# Binding the helical face of YqfC

The surface that the binder covered on the sporulation protein YqfC from Blautia was a largely hydrophobic helical stretch, bordered by loops and strands bearing charged side chains. The binder was an 88-residue miniprotein with three helices. All structures and binding outcomes described here were computed, and none was measured.

Target sequence: MEKRLNWKDNLVKAAGIPEDLAYGQPVVTVTGHRRAVIQNYRGILLYTSEKLVLRTSHGIVTVCGKDLQILSYCGDEMEITGWIGDIHLG

Starting binder: SRQALIRQGIRETLNDFVAFMQKTHAESKAGKPIDREEVKSRFKSFLAKLEKLGGPAMKRTHQKNLPEIIKALGQLNPEFEAILKELQ

Predicted complex (target, then binder):
Amino acid sequence: MEKRLNWKDNLVKAAGIPEDLAYGQPVVTVTGHRRAVIQNYRGILLYTSEKLVLRTSHGIVTVCGKDLQILSYCGDEMEITGWIGDIHLG
Amino acid sequence: SRQALIRQGIRETLNDFVAFMQKTHAESKAGKPIDREEVKSRFKSFLAKLEKLGGPAMKRTHQKNLPEIIKALGQLNPEFEAILKELQ
């Protein structure tokens, strides 16, 4: 069973495709408490000034804080500003 | 941003090709003959789309690794490897 999943792994590696793209892994990049960039999300489940909940192919990503705003988004990437207190990767 | 669109394009290109190969494999296991020319066409299109998005470095990677790419598809279905070796 695990060896059948290896064909896609081997394709991804040989073709030079970044692993997070291949498997749709959420990537969260946080700068201090003031800014985050979230890549590879699939949808927004909740957006308030205190909580942002995102669906991904690898579970739920939750951002908790104050004065949260989605500053920009493009494709499946978004930039968040405000005060970020907690990030949970479900 | 242009980087975000490139990343989305690579992901979509990969997912579309993987879905095609998995569907073709499943149909073959159910008794449908593999359309050899379609497999070659979709494989060439896959590499070309990645190279357009990833540039010359990705093209060089594909040229160097073509045998390993084909071998990986053979792990899904050995007939794919046989078909795609015709492109080497």
């Amino acid at each position: 069973m695990e060896k059948r999943l290896n064909w896609k792994d081997n394709l991804v590696k040989a073709a030079g495709i970044p692993e997070d793209l291949a498997y749709g892994q959420p990537v969260v990049t946080v700068t201090g408490h003031r800014r985050a960039v979230i890549q590879n999300y699939r949808g927004i489940l909740l957006y308030t000034s205190e909580k942002l909940v995102l669906r991904t192919s690898h579970g739920i990503v939750t951002v908790c804080g104050k004065d949260l705003q989605i500053l920009s988004y493009c494709g499946d990437e978004m930039e968040i500003t405000g005060w970020i207190g907690d990030i949970h990767l479900g | 941003s242009r980087q975000a669109l490139i990343r989305q394009g690579i992901r979509e290109t990969l997912n579309d090709f993987v879905a095609f190969m998995q569907k073709t494999h499943a149909e073959s296991k159910a008794g449908k003959p593999i359309d050899r020319e379609e497999v070659k066409s979709r494989f060439k299109s896959f590499l070309a789309k990645l190279e357009k998005l990833g540039g010359p470095a990705m093209k060089r990677t594909h040229q160097k690794n073509l045998p390993e790419i084909i071998k990986a598809l053979g792990q899904l279905n050995p007939e794919f490897e046989a078909i795609l070796k015709e492109l080497q």

Each variant was made from the reference, meaning the best design so far, and compared with it. Replacements were always in the binder.

## The hydrophobic center

Consider methionine in place of Leu14, which was predicted to leave binding about the same. On helix 1, leucine had packed against target Val12, Ile17 and Ala22. Methionine, flexible and similar in size, traded Val12 for Lys8, apparently an even exchange. The starting design remained the reference.

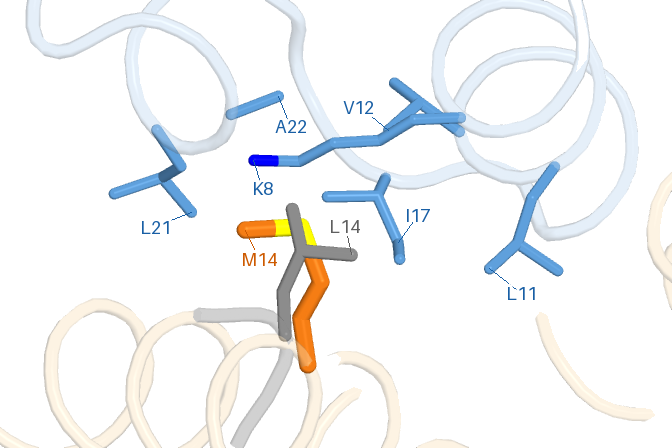
Methionine in place of Leu14 near target Lys8, Val12, Ile17 and Ala22, with the old side chain gray, the new one orange and target residues blue. In every panel, a dashed line is a polar contact in that particular model; only those that persist from model to model count as bonds in the text.

Against the reference, tryptophan in place of Leu14 was predicted to make a better binder. The indole kept leucine's partners, added target Lys8 and Leu11, and hydrogen-bonded to the backbone of target Ala22. Binder Ile69 gained target Leu11, while binder Phe17 and Phe46 lost it. A broad ring with a hydrogen-bond donor seemed to suit this site, and the variant became the reference.

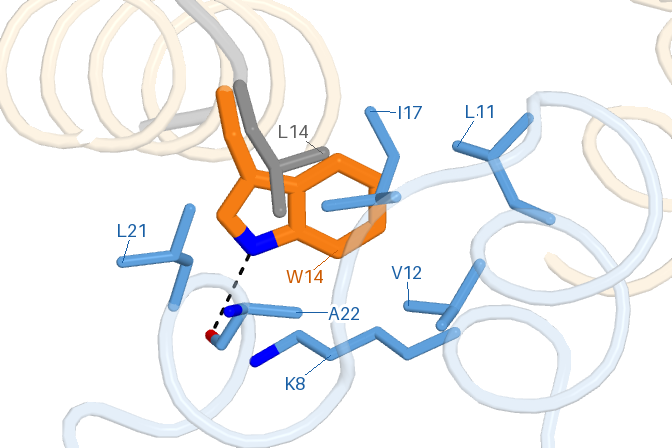
Tryptophan in place of Leu14, among target Lys8, Leu11, Val12, Ile17 and Ala22.

## Helix 3 and the neighboring helices

Carrying histidine in place of Arg11 and tyrosine in place of Ile69, the binder was predicted to interact far more weakly. Arg11 had formed a salt bridge with target Asp76, and Ile69 had rested on target Leu11, Ala14 and Ala15. The variant could not be placed reliably, so its contacts were unknown. Lost charge or added bulk might have been responsible.

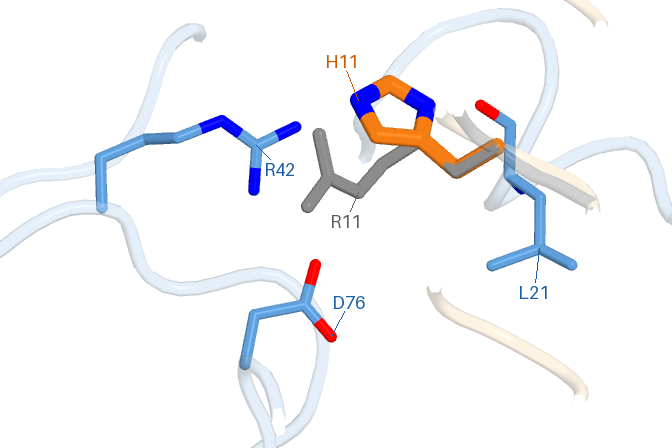
Histidine in place of Arg11, overlaid on the earlier design's pose near target Leu21, Arg42 and Asp76.

One would have expected the variant with methionine in place of Ile69 and arginine in place of Leu76 to bind more weakly. Both helix 3 positions kept their partners: target Leu11, Ala14 and Ala15 for the first, and target Trp7 for the second. Some packing was even gained elsewhere, so the contacts did not explain the loss.

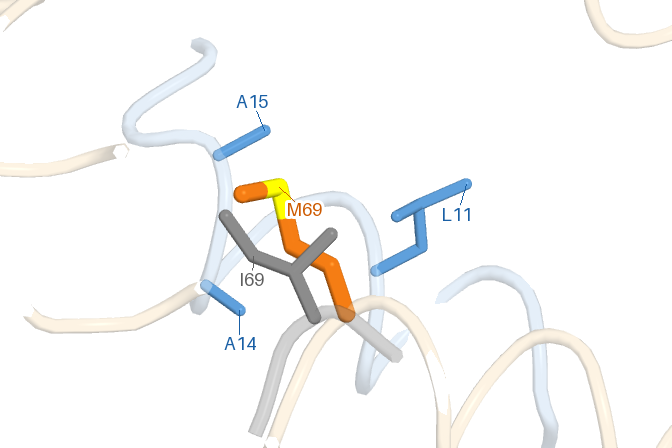
Methionine in place of Ile69, beside target Leu11, Ala14 and Ala15.

Binding was next examined with leucine in place of Trp14 and serine in place of Ala57, and the predicted result was a loss. Position 57 had no steady target contact before or after. Leucine gave up target Lys8, Leu11 and the backbone hydrogen bond, which made it the likelier cause, given the earlier comparison of leucine and tryptophan.

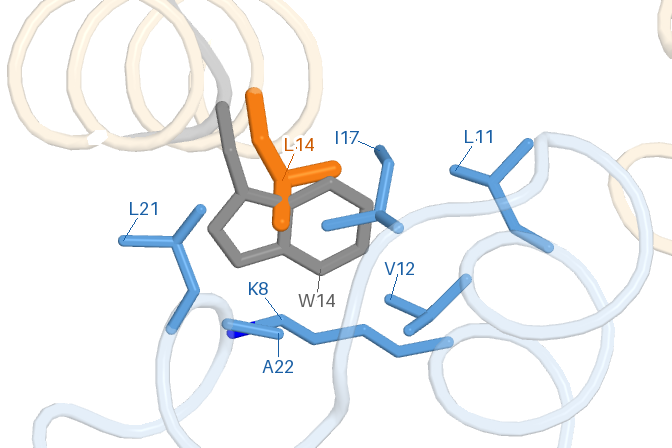
Leucine in place of Trp14, among target Lys8, Leu11, Val12, Ile17 and Ala22.

With phenylalanine in place of Leu50 and threonine in place of Gln75, the modeled interface became weaker. Phenylalanine, on helix 2, still met target Ile17. The shorter threonine kept target Trp7 but lacked glutamine's hydrogen bond to target Asn10. The start of helix 1 also lost target Cys74 and Glu77, and either replacement could have contributed.

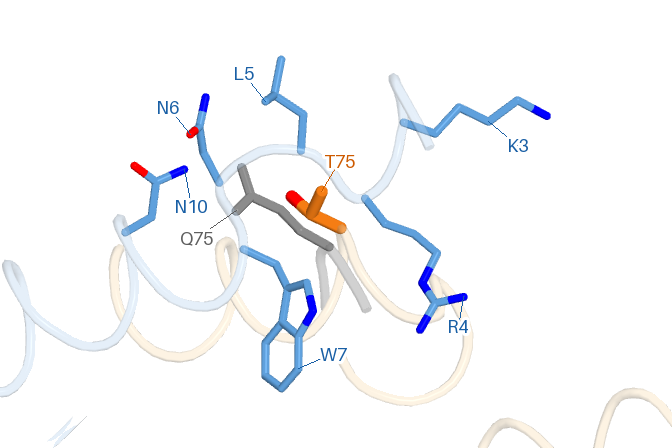
Threonine in place of Gln75, near target Trp7 and Asn10.

Consider aspartate in place of Trp14 with leucine in place of Asn65, a pair predicted to worsen binding greatly. Aspartate retained only target Ile17 and brought a charge into nonpolar surroundings, which is usually costly. Leucine still touched target Ala14 but could not reproduce asparagine's hydrogen bond to its backbone. Both losses plausibly mattered.

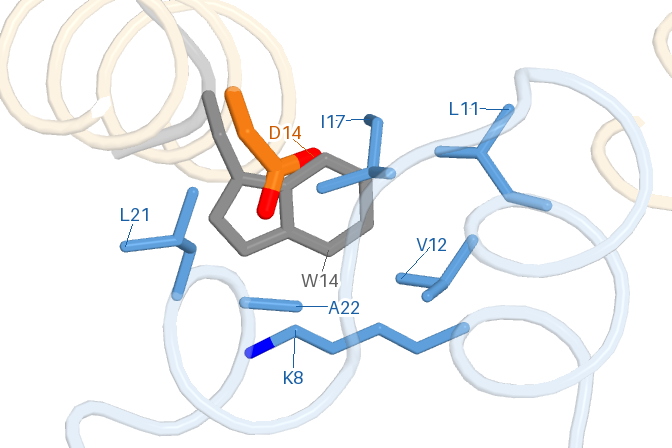
Aspartate in place of Trp14, with target Leu11, Val12, Ile17 and Ala22.

Against the reference, asparagine in place of Leu5 with methionine in place of Ile69 was predicted to make a poorer binder. Leucine had packed on target Cys74, whereas the polar asparagine found no steady partner. Methionine again kept isoleucine's contacts. It had now appeared in two weaker variants, but never alone, so its share remained uncertain.

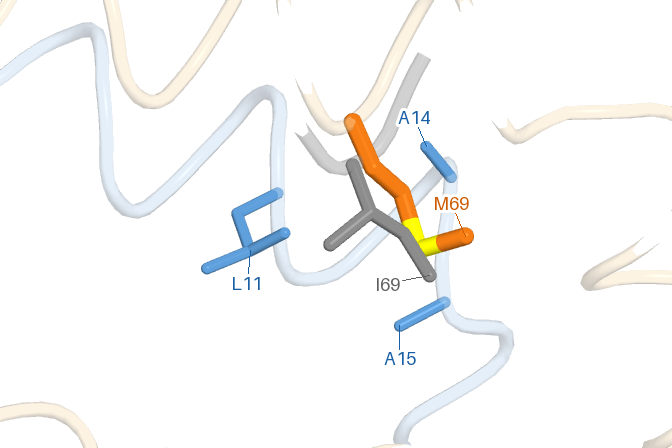
Methionine in place of Ile69, with target Leu11, Ala14 and Ala15.

Carrying phenylalanine in place of Trp14, the binder formed a weaker predicted interaction. Phenylalanine reached the same target residues but had no ring NH to offer the backbone of target Ala22. Binder Ile10 also lost target Ile17, and binder Ile69 lost target Leu11. This single replacement suggested that tryptophan's hydrogen bond, its greater size, or both counted beyond aromatic character.

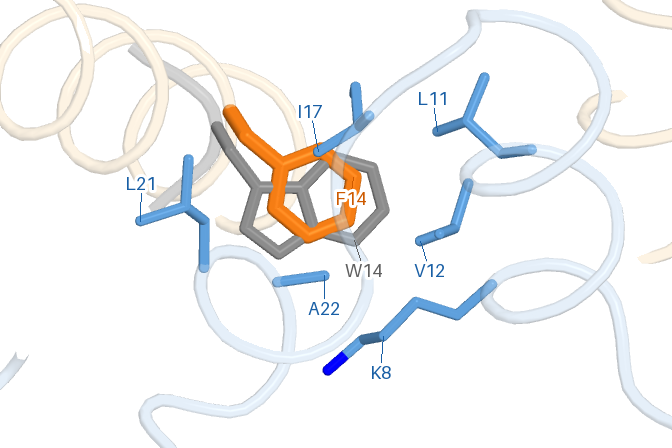
Phenylalanine in place of Trp14, among target Lys8, Leu11, Val12, Ile17 and Ala22.

One would have expected the variant with arginine in place of Ile69 to bind more weakly. Arginine kept target Leu11, Ala14 and Ala15 and even added a hydrogen bond to the Ala14 backbone. That bond perhaps failed to repay the cost of holding a long, charged side chain against a nonpolar patch. The design with Trp14 remained the reference.

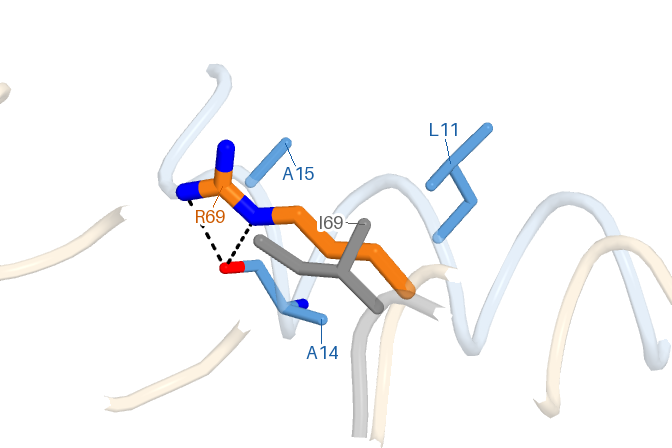
Arginine in place of Ile69, beside target Leu11, Ala14 and Ala15.

## Helices 1 and 2 and the charged rim

Binding was examined with arginine in place of Gln22 and tryptophan in place of Phe46, and the predicted result was a gain. Arginine lay against target Trp7, as glutamine had. On helix 2, Phe46 had no steady target contact in the reference, whereas the larger tryptophan reached target Leu11 and Ala15. Binder Arg7 also gained a salt bridge to target Glu77. Fuller hydrophobic packing was a plausible reason, though neither replacement was tested alone. Both were carried forward.

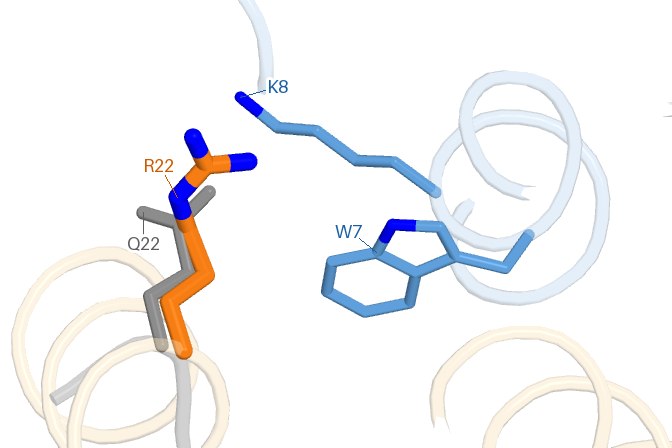
Arginine in place of Gln22, near target Trp7 and Lys8.

With leucine in place of Gln8 and lysine in place of Arg11, the modeled interface became stronger. Glutamine had packed on target Gly75, while leucine only grazed Gly75 and Asp76. Lysine kept arginine's packing on target Leu21 and salt bridge to Asp76, added a hydrogen bond to target Asn40, and no longer sat close to the positive target Arg42. Reduced repulsion may have helped, although leucine's part was not separated. This variant became the reference.

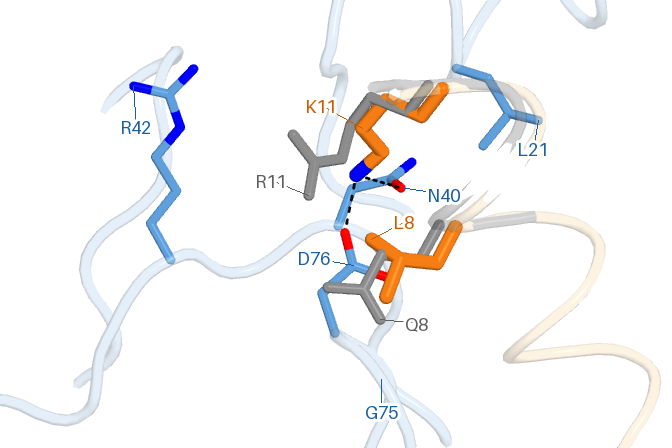
Leucine in place of Gln8 and lysine in place of Arg11, near target Leu21, Asn40, Arg42, Gly75 and Asp76.

Consider histidine in place of Arg7 with arginine in place of Lys11, which was predicted to weaken binding greatly. Histidine, shorter and mostly neutral, kept target Leu21 but lost the salt bridges to target Asp20 and Glu77. Arg11 merely brushed Leu21, without lysine's bonds to target Asn40 and Asp76. Binder Ala4 and Leu5 lost their contacts too, suggesting that this end of helix 1 had loosened.

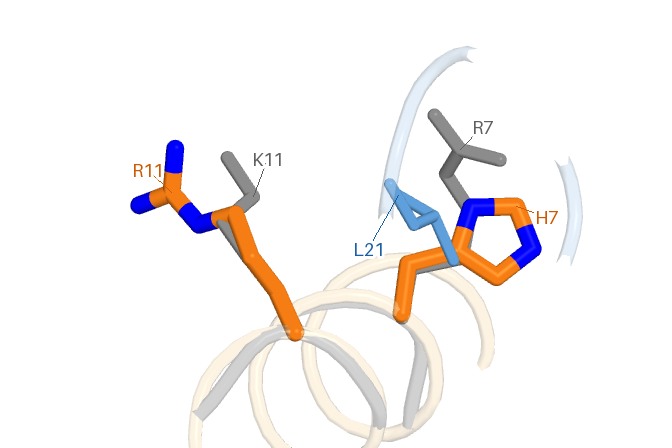
Histidine in place of Arg7 and arginine in place of Lys11 near target Leu21, with the old binder overlaid on the new pose.

Against the reference, leucine in place of Trp14 with glutamate in place of Gln75 was predicted to make a far poorer binder. Leucine again gave up target Lys8, Leu11 and the backbone hydrogen bond. Glutamate preserved glutamine's contacts with target Trp7 and Asn10. The visible losses pointed to position 14, but the new charge could have added to the cost.

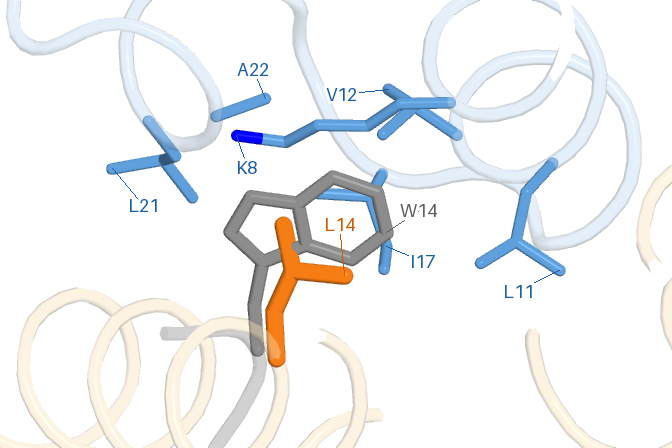
Leucine in place of Trp14, with target Lys8, Leu11, Val12, Ile17 and Ala22.

Carrying leucine in place of Arg7 and proline in place of Val18, the binder formed a far weaker predicted interaction. Leucine packed on target Leu21 but could not form arginine's salt bridges, and binder Ala4 and Leu5 again lost contact. Proline kept target Trp7 and added Leu11, yet it lacks a backbone NH and may have distorted helix 1.

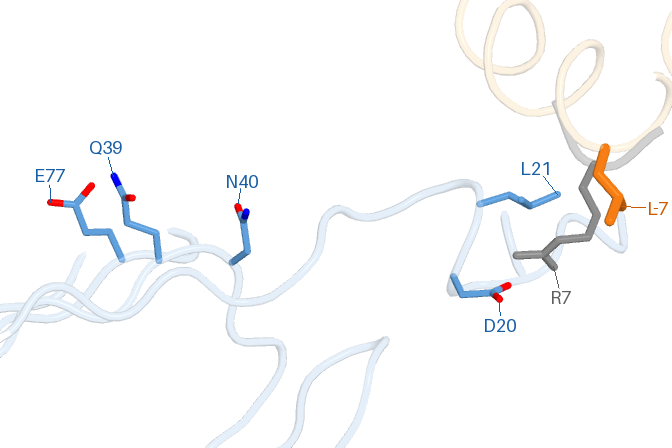
Leucine in place of Arg7, near target Asp20, Leu21 and Glu77.

One would have expected the variant with arginine in place of Ala4 and methionine in place of Arg7 to bind far more weakly. Alanine had fitted against target Cys74 and Glu77, whereas the new arginine had no steady partner. Methionine kept only target Leu21, and binder Lys11 lost target Leu21 and Asn40. A positive charge one helical turn away did not appear to substitute for Arg7.

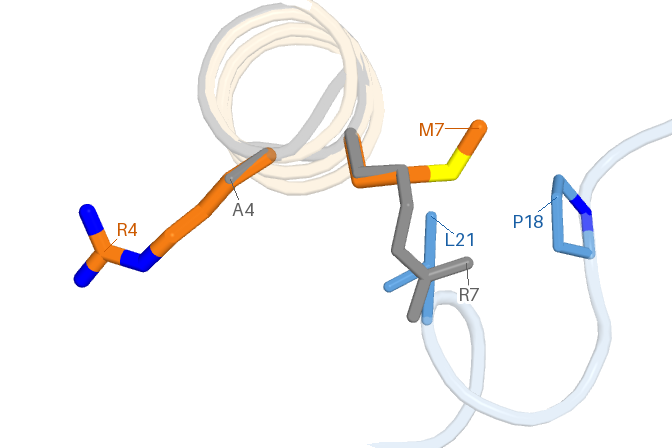
Arginine in place of Ala4 and methionine in place of Arg7 near target Pro18 and Leu21, with the old binder overlaid on the new pose.

Binding was examined with glutamate in place of Leu50, and the predicted result was a loss. Leucine had packed against target Ile17, which glutamate hardly reached. A carboxylate was probably a poor cover for that nonpolar side chain.

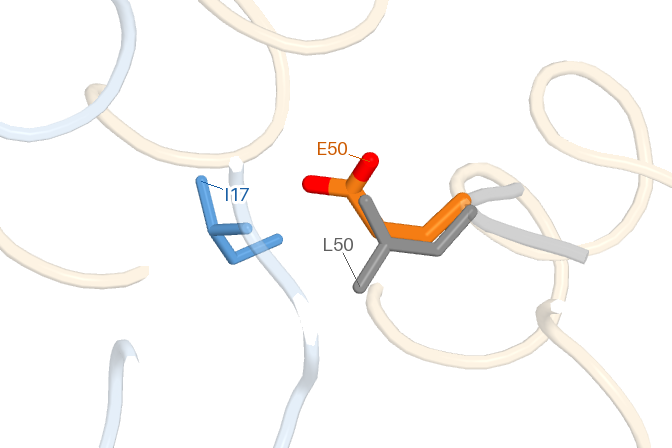
Glutamate in place of Leu50, beside target Ile17.

With alanine in place of Leu8 and arginine in place of Lys11, the modeled interface became far weaker. Alanine, like leucine, only grazed the target. Arginine kept target Leu21 and Asp76, but lost the hydrogen bond to target Asn40 and again approached target Arg42. An earlier reference had tolerated Arg11, so these contacts did not fully explain so large a loss, and position 8 may have mattered too.

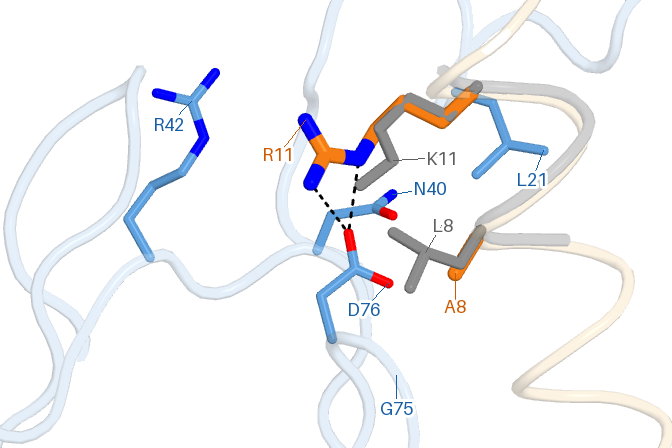
Alanine in place of Leu8 and arginine in place of Lys11, near target Leu21, Asn40, Arg42, Gly75 and Asp76.

## The interface as a whole

The best design carried Leu8, Lys11, Trp14, Arg22 and Trp46. It was predicted to bind far better than the starting design, with a confidently modeled interface.

Final binder: SRQALIRLGIKETWNDFVAFMRKTHAESKAGKPIDREEVKSRFKSWLAKLEKLGGPAMKRTHQKNLPEIIKALGQLNPEFEAILKELQ

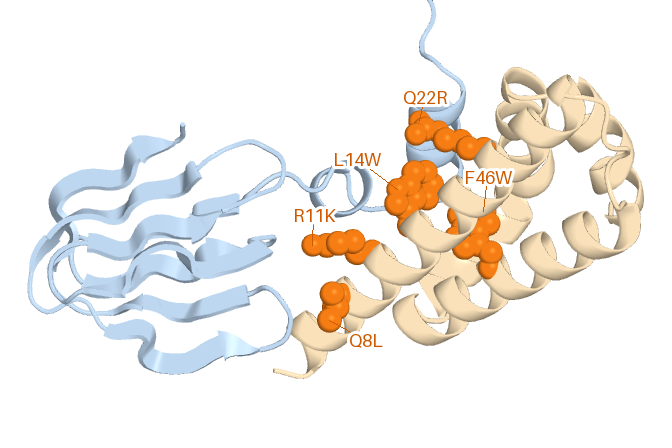
The whole final complex, with the target pale blue, the binder pale orange and side chains that differ from the start as orange spheres.

The predictions favored a hydrophobic center with well-placed charges at its rim. The clearest preference was for tryptophan at binder position 14, spanning target Lys8, Leu11, Val12 and Ile17 and bonding to the Ala22 backbone. Around it, they favored nonpolar Leu50 against target Ile17 and Ile69 against target Leu11, Ala14 and Ala15. Binder Trp46, introduced together with Arg22, extended that packing.

At the rim, the favored arrangement set binder Arg7 against target Asp20 and Glu77, and binder Lys11, accompanied by Leu8, against target Asn40 and Asp76. It retained binder Ala4 and Leu5 against target Cys74, and the hydrogen bonds from binder Asn65 and Gln75. These preferences all came from paired replacements and were less certain.

The predictions argued against smaller side chains at binder position 14, charges on the nonpolar patches at 14, 50 and 69, removal of Arg7, and probably proline within helix 1.